The target is a two-component system response regulator from Streptomyces, possibly a single domain of it: MAPIRRSAASRWSRRESSTRPEPDAACPLTERELDVARLVAVGRTNQEICDRLVVSLSTVKTHLAKIQQKIDARNRVEIAAWAWERGMVRER

The starting binder is a 113-residue nanobody: EVQLVESGGGVVQPGGSLRLSCVASRIDVSRYITAWYRQTPGNQRDWLATIFTGGSTNYADSVKGRFTVSRDNAKNTVYLQMNSLRPEDTALYYCRDLLYDYWGQGTLVTVSS

In silico complex, binder last:
Amino acid sequence: MAPIRRSAASRWSRRESSTRPEPDAACPLTERELDVARLVAVGRTNQEICDRLVVSLSTVKTHLAKIQQKIDARNRVEIAAWAWERGMVRER
Amino acid sequence: EVQLVESGGGVVQPGGSLRLSCVASRIDVSRYITAWYRQTPGNQRDWLATIFTGGSTNYADSVKGRFTVSRDNAKNTVYLQMNSLRPEDTALYYCRDLLYDYWGQGTLVTVSS
Repeated sequence: MAPIRRSAASRWSRRESSTRPEPDAACPLTERELDVARLVAVGRTNQEICDRLVVSLSTVKTHLAKIQQKIDARNRVEIAAWAWERGMVRER
Repeated sequence: EVQLVESGGGVVQPGGSLRLSCVASRIDVSRYITAWYRQTPGNQRDWLATIFTGGSTNYADSVKGRFTVSRDNAKNTVYLQMNSLRPEDTALYYCRDLLYDYWGQGTLVTVSS
């Protein structure tokens, strides 16, 4: 089970907390996995991720599987929710 | 509006060097994935290099060892250092944000004697 602080995650993503949220020091994702999660959170498809990062589809699927395992996400929607809650992406 | 503005292009002799800049507005480059592309007339844009939010980099084989991408967060700028330039590097060079697909207008590099 990934060590995700579920009850506090939404507070880490809120801009209204007067100070910038600190990164979760226990975050299990690598830097590359975080960027894949960011791309998912902004609505990129697997093929778009392949094209932009210049990697194979199997590589993208491997990153997604590791992300899901590490953050205990059942699907892409939960990956996206996780990334938004932690302040990993910003609105346009 | 978000803007990416490239600069630093020019005319250079073969074997020379140039450093291109991509200055971002209204986004923080440290939270975005930035890539460099180039385009010659009649061709699609070719990917050259990427710098990820954490600072790691990846390069196309055609430029690996000659080009280096880097980032200065204080200046909100991504750089492309181009060394050992060849006539075939002559192109219009673009920076691109990979999250939201913003593109700059491009800066022209001409390598000729």

The site is largely helical and rich in arginine. Its helices present Arg32, Asp35, Arg38 and Arg52 alongside hydrophobic Leu39, Val42 and Leu53, while loops contribute Arg44, Val54 and the stretch from Gly87 to Arg92. Numbering runs sequentially along each chain and follows no antibody scheme.

All structures, gains and losses described here are computed estimates rather than measurements. Each variant is compared with the parent sequence, meaning the best design so far.

What does Arg96Pro do in the binder's CDR3, where the arginine lies near the target's Arg52?

Prediction: It is expected to stabilize the complex and becomes part of the parent sequence. Proline makes no lasting target contact, so the benefit may come from removing repulsion between positive charges. Contacts also shift elsewhere, with binder Ile27 now reaching target Arg90.

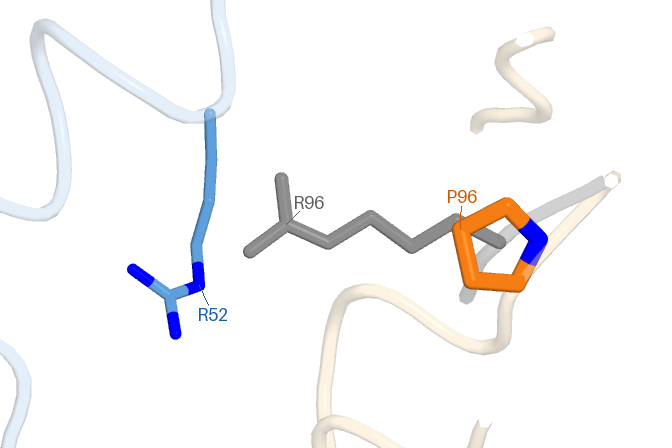
Arg96Pro is shown with the old side chain in gray, the new one in orange and target Arg52 in blue. In every panel, a dashed line is a polar contact in that particular model; the discussion ignores those that don't recur across predictions.

CDR3's Leu99 nestles against target Arg38, Leu39, Val42 and Arg90, and its backbone hydrogen-bonds to Arg44. How does Leu99Lys fare?

Prediction: The substitution is predicted to be very harmful. No reliable binding arrangement emerges, plausibly because a positive charge suits neither the hydrophobic patch nor the arginines around it.

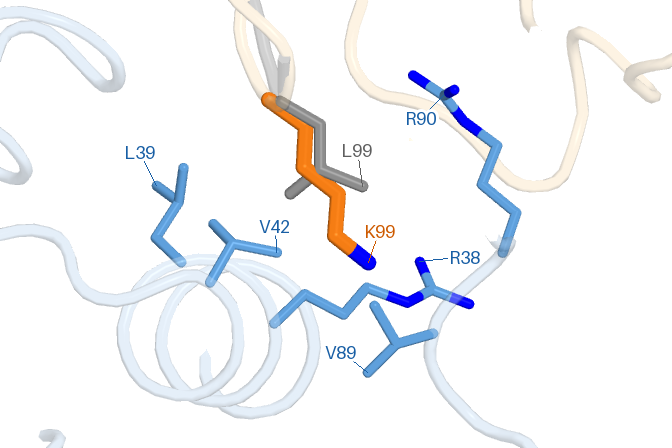
Leu99Lys is overlaid on the parent's pose, beside target Arg38, Leu39, Val42 and Arg90.

In CDR1, Tyr32 rests against target Arg38 and Arg90 and hydrogen-bonds to the backbone of Met88 and Arg90. What follows from Tyr32Pro?

Prediction: Strong destabilization is expected, and the binder cannot be placed with confidence. Proline lacks both the aromatic ring and the hydroxyl, and it may also distort the loop.

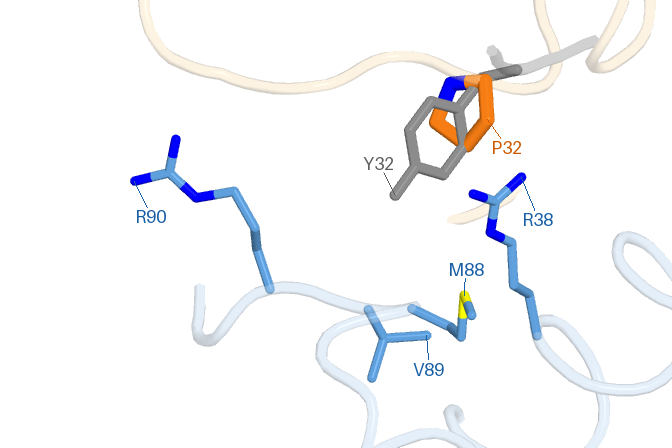
Tyr32Pro appears with target Arg38, Met88, Val89 and Arg90.

What happens with Leu99Met, which changes the binder's leucine on the target's Leu39 and Val42 patch?

Prediction: This variant is predicted to destabilize the complex greatly. Methionine keeps most contacts but misses target Leu39. Leucine's branched shape may fit better, though that hardly explains so large a penalty.

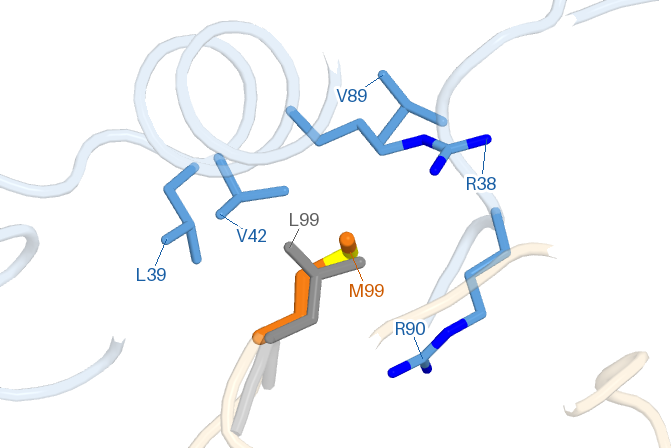
Leu99Met is drawn among target Arg38, Leu39, Val42 and Arg90.

How does the same patch respond when Leu99Tyr replaces the leucine with an aromatic residue?

Prediction: The computed effect is harmful. Tyrosine touches target Leu39 and Val42 but loses Arg38, Arg90 and the bond to Arg44. Binder Tyr32 also loses its hydrogen bonds, suggesting that the bulky ring displaces its neighbors.

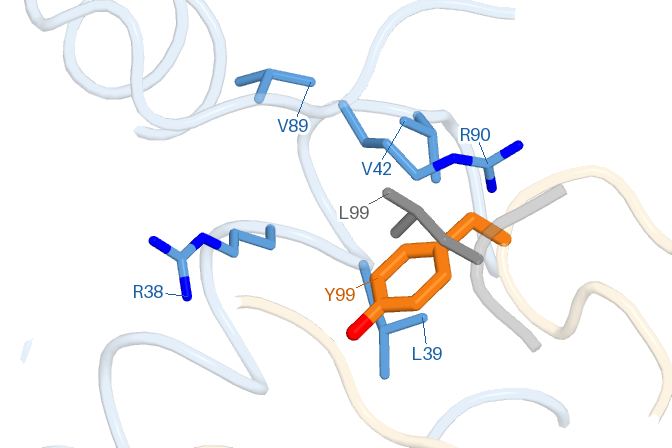
Leu99Tyr is shown with target Arg38, Leu39, Val42 and Arg90.

CDR2's Phe52 lies against target Arg32 and Leu53. What comes of adding a hydroxyl through Phe52Tyr?

Prediction: The substitution is predicted to be helpful and joins Arg96Pro in the parent sequence. The ring keeps both contacts, and a new hydrogen bond to the backbone of target Leu53 probably supplies the gain. Binder Asp101 also acquires a salt bridge with target Arg44.

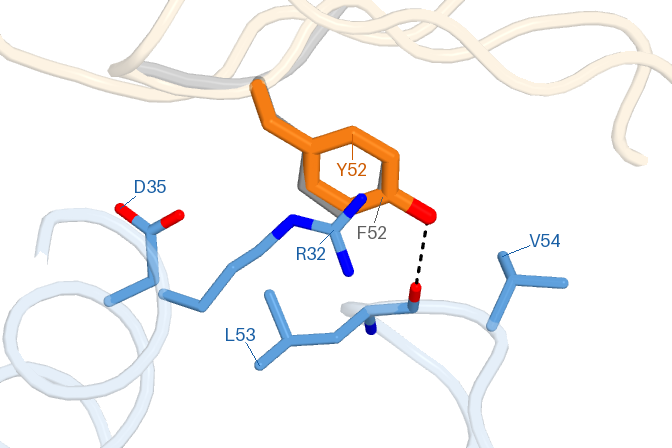
Phe52Tyr appears beside target Arg32, Asp35, Leu53 and Val54.

Asp97 in CDR3 forms a salt bridge with target Arg90. What is the effect of Asp97Asn?

Prediction: The modelled complex is much less stable. Asparagine is similar in size but holds no steady contact, and binder Ile27 and Tyr32 stop packing against target Arg90. The negative charge may position that arginine for its other partners.

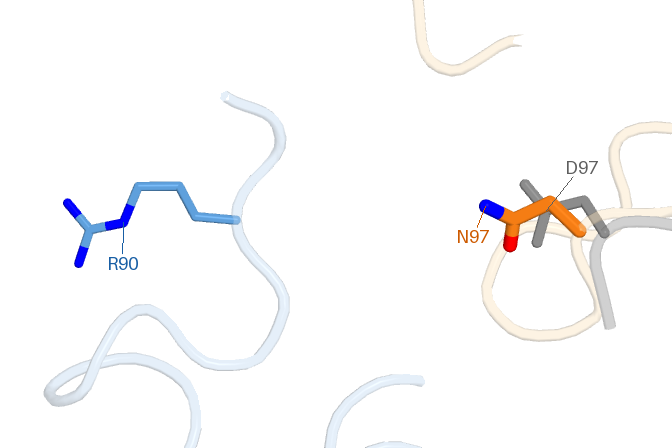
Asp97Asn is drawn with target Arg90.

What does Ile33Tyr do in CDR1, where the isoleucine touches target Asp35 and Leu53?

Prediction: It is expected to be very harmful. Tyrosine touches the same residues, so the contacts leave this result unexplained.

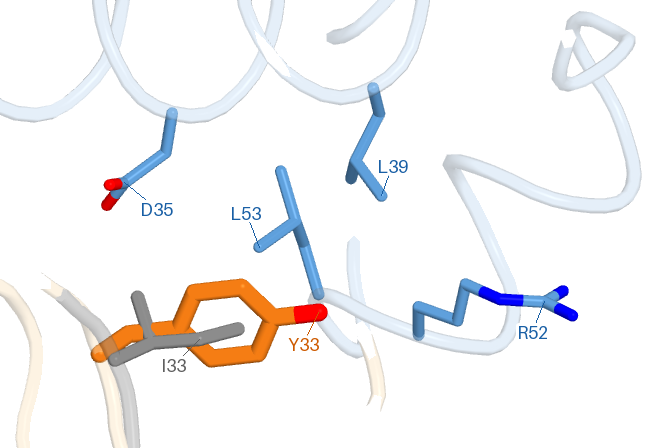
Ile33Tyr is shown near target Asp35, Leu39, Arg52 and Leu53.

The backbone of CDR3's Leu98 hydrogen-bonds to target Arg52. How does Leu98Pro compare?

Prediction: This change is predicted to destabilize the complex. Proline only grazes target Leu39 and Arg52, and the hydrogen bond disappears, perhaps because the ring constrains the backbone.

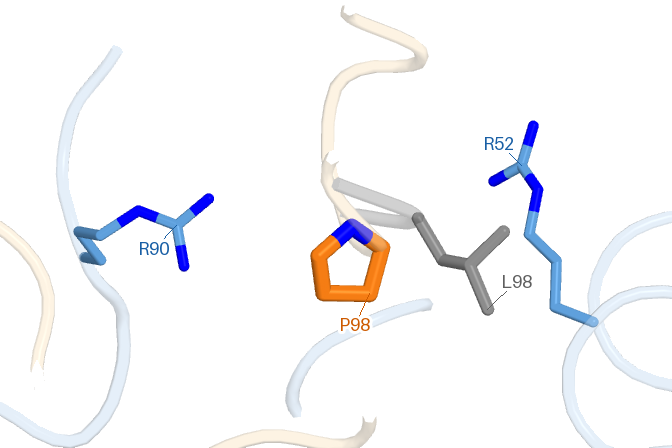
Leu98Pro appears with target Arg52 and Arg90.

Binder Tyr32 bonds to the target backbone at Met88 and Arg90. What if Tyr32Phe removes its hydroxyl?

Prediction: A large loss of stability is computed. The ring still lies against target Arg38 and Arg90, but both hydrogen bonds are gone, which points to the hydroxyl as a major contributor.

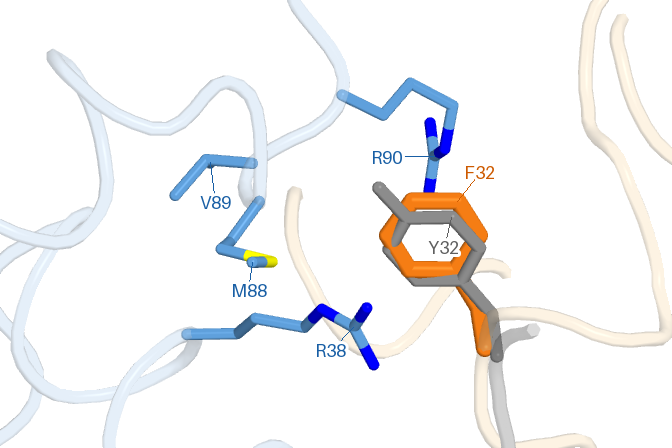
Tyr32Phe is drawn beside target Arg38, Met88, Val89 and Arg90.

CDR1's Arg31 bonds through its backbone to target Arg38, with the two positive side chains close together. What does Arg31Thr bring?

Prediction: The variant is predicted to be harmful. Threonine preserves the bond and removes the like-charge pairing, so the contacts do not account for the loss. Relieving an apparent repulsion does not guarantee a gain.

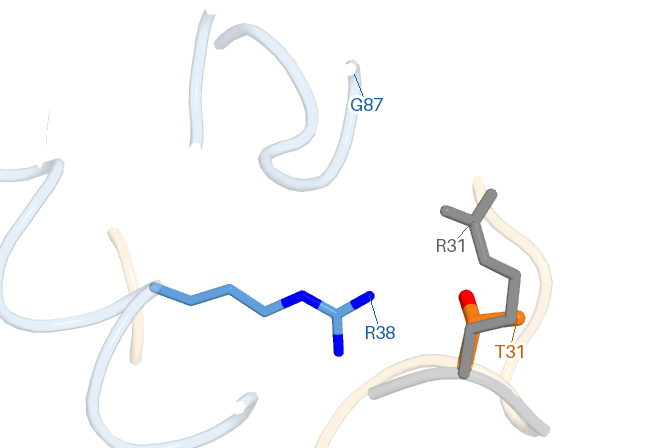
Arg31Thr is shown with target Arg38 and Gly87.

What results from Leu98Phe, which enlarges the binder residue whose backbone bonds to target Arg52?

Prediction: It is expected to destabilize the complex severely. Phenylalanine keeps the bond and adds packing against target Leu39, Arg52 and Leu53. However, binder Leu99 loses target Leu39, and binder Tyr32 loses its bond to target Met88. The new contacts seem to displace more valuable ones.

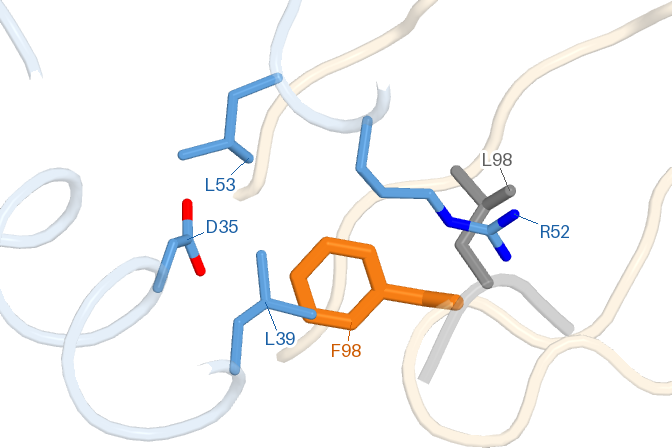
Leu98Phe appears among target Asp35, Leu39, Arg52 and Leu53.

The ring of binder Tyr32 touches target Arg38 and Arg90. How does Tyr32Asp fare beside these positive charges?

Prediction: The modelled effect is very harmful. Aspartate merely brushes target Arg38 and is probably too short to reproduce tyrosine's packing and hydrogen bonds.

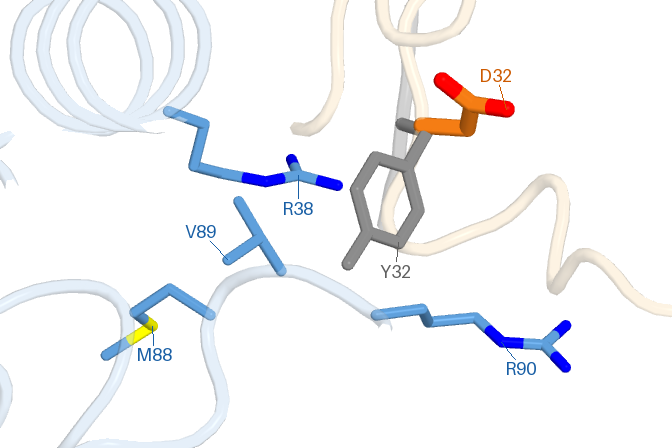
Tyr32Asp is drawn with target Arg38, Met88, Val89 and Arg90.

What happens when Leu99Ala shortens the binder side chain that covers target Leu39 and Val42?

Prediction: Stability is expected to fall. The backbone bond to target Arg44 survives, so the likely cause is the vanished side-chain packing. Binder Tyr32 also loses its bond to target Met88.

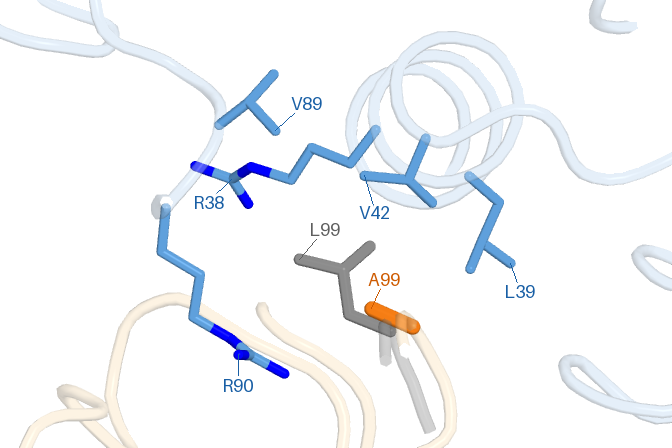
Leu99Ala is shown beside target Arg38, Leu39, Val42 and Arg90.

Binder Ile33 sits against target Asp35 and Leu53. What does a positive charge do there, in Ile33Lys?

Prediction: The substitution is predicted to be highly destabilizing, and no dependable pose is found. Lysine could in principle pair with target Asp35, but this result and Ile33Tyr suggest a preference for a compact hydrophobic residue.

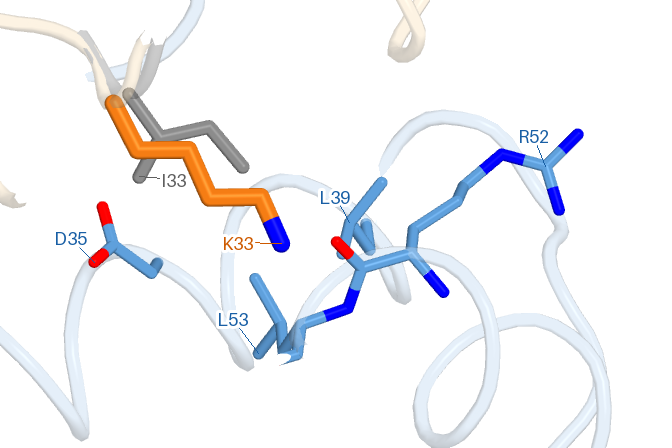
Ile33Lys is overlaid on the parent's pose, near target Asp35, Leu39, Arg52 and Leu53.

How does Leu99His perform where the binder's leucine meets target Arg38, Leu39, Val42 and Arg90?

Prediction: A harmful effect is computed. Histidine retains these contacts except Arg90, while binder Asp101 loses its salt bridge with target Arg44. A flat, polar ring probably matches the patch less well than leucine does.

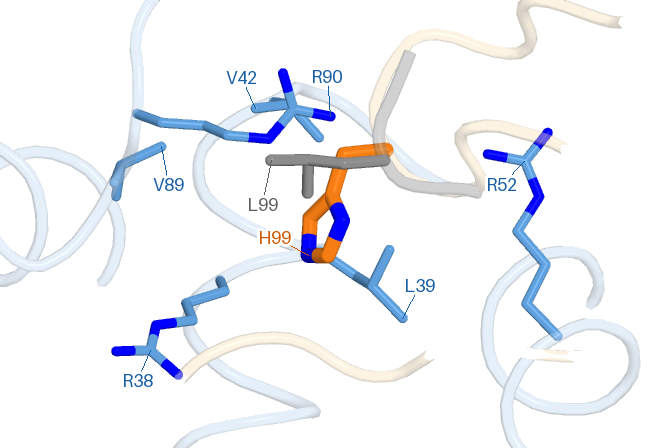
Leu99His appears with target Arg38, Leu39, Val42, Arg52 and Arg90.

What comes of Tyr32Glu, given that the binder's tyrosine engages target Arg38, Met88 and Arg90?

Prediction: It is predicted to destabilize the complex sharply. Glutamate forms a salt bridge with target Arg90, but this apparently cannot replace the ring's packing and the bonds to the target backbone.

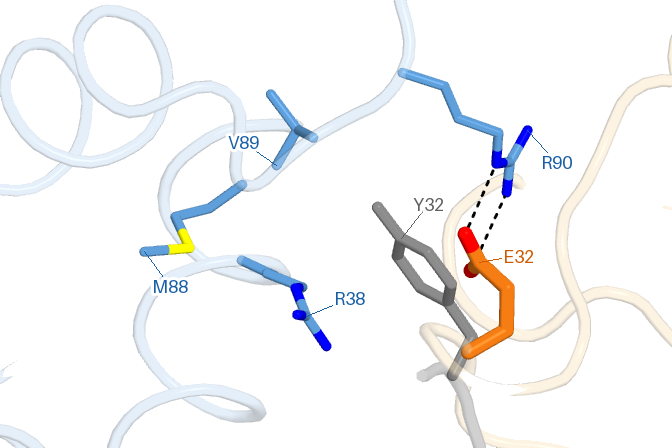
Tyr32Glu is drawn near target Arg38, Met88, Val89 and Arg90.

What is the effect of Asp97Ala, at the binder aspartate paired with target Arg90?

Prediction: The variant is expected to be very harmful, and its placement on the target is uncertain. As with asparagine, loss of the salt bridge is the likely reason.

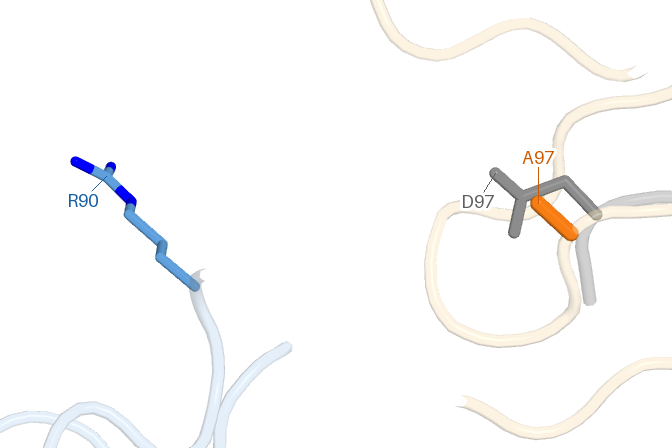
Asp97Ala is shown with target Arg90.

The best design overall carries Arg96Pro and Phe52Tyr, has a confidently modelled interface, and is predicted to form a more stable complex than the starting binder: EVQLVESGGGVVQPGGSLRLSCVASRIDVSRYITAWYRQTPGNQRDWLATIYTGGSTNYADSVKGRFTVSRDNAKNTVYLQMNSLRPEDTALYYCPDLLYDYWGQGTLVTVSS

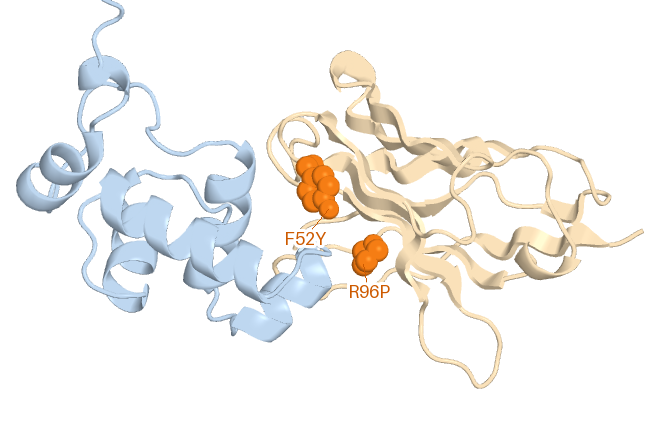
The whole complex is shown with the target in pale blue, the binder in pale orange, and binder Tyr52 and Pro96 as orange spheres.

The predictions favor a binder that covers the target's hydrophobic patch while gripping the loop around Arg90. Leucine at binder position 99 suits target Leu39 and Val42 better than any replacement tried. Binder position 32 calls for tyrosine, with both its ring and its hydroxyl, and position 97 for a negative charge facing target Arg90. Binder Tyr100 and Asp101 add hydrogen bonds and salt bridges respectively, though no variant tests them.

Elsewhere on the binder, the predictions favor compact isoleucine at 33, a tyrosine at 52 that reaches the backbone of target Leu53, proline over arginine at 96, and keeping Arg31 and Leu98. They argue against aromatic bulk at 33, 98 or 99, lysine at 33 or 99, and proline at 32 or 98. Even on this arginine-rich surface, an acidic side chain at 32 is predicted to be a poor trade for close packing and well-placed hydrogen bonds.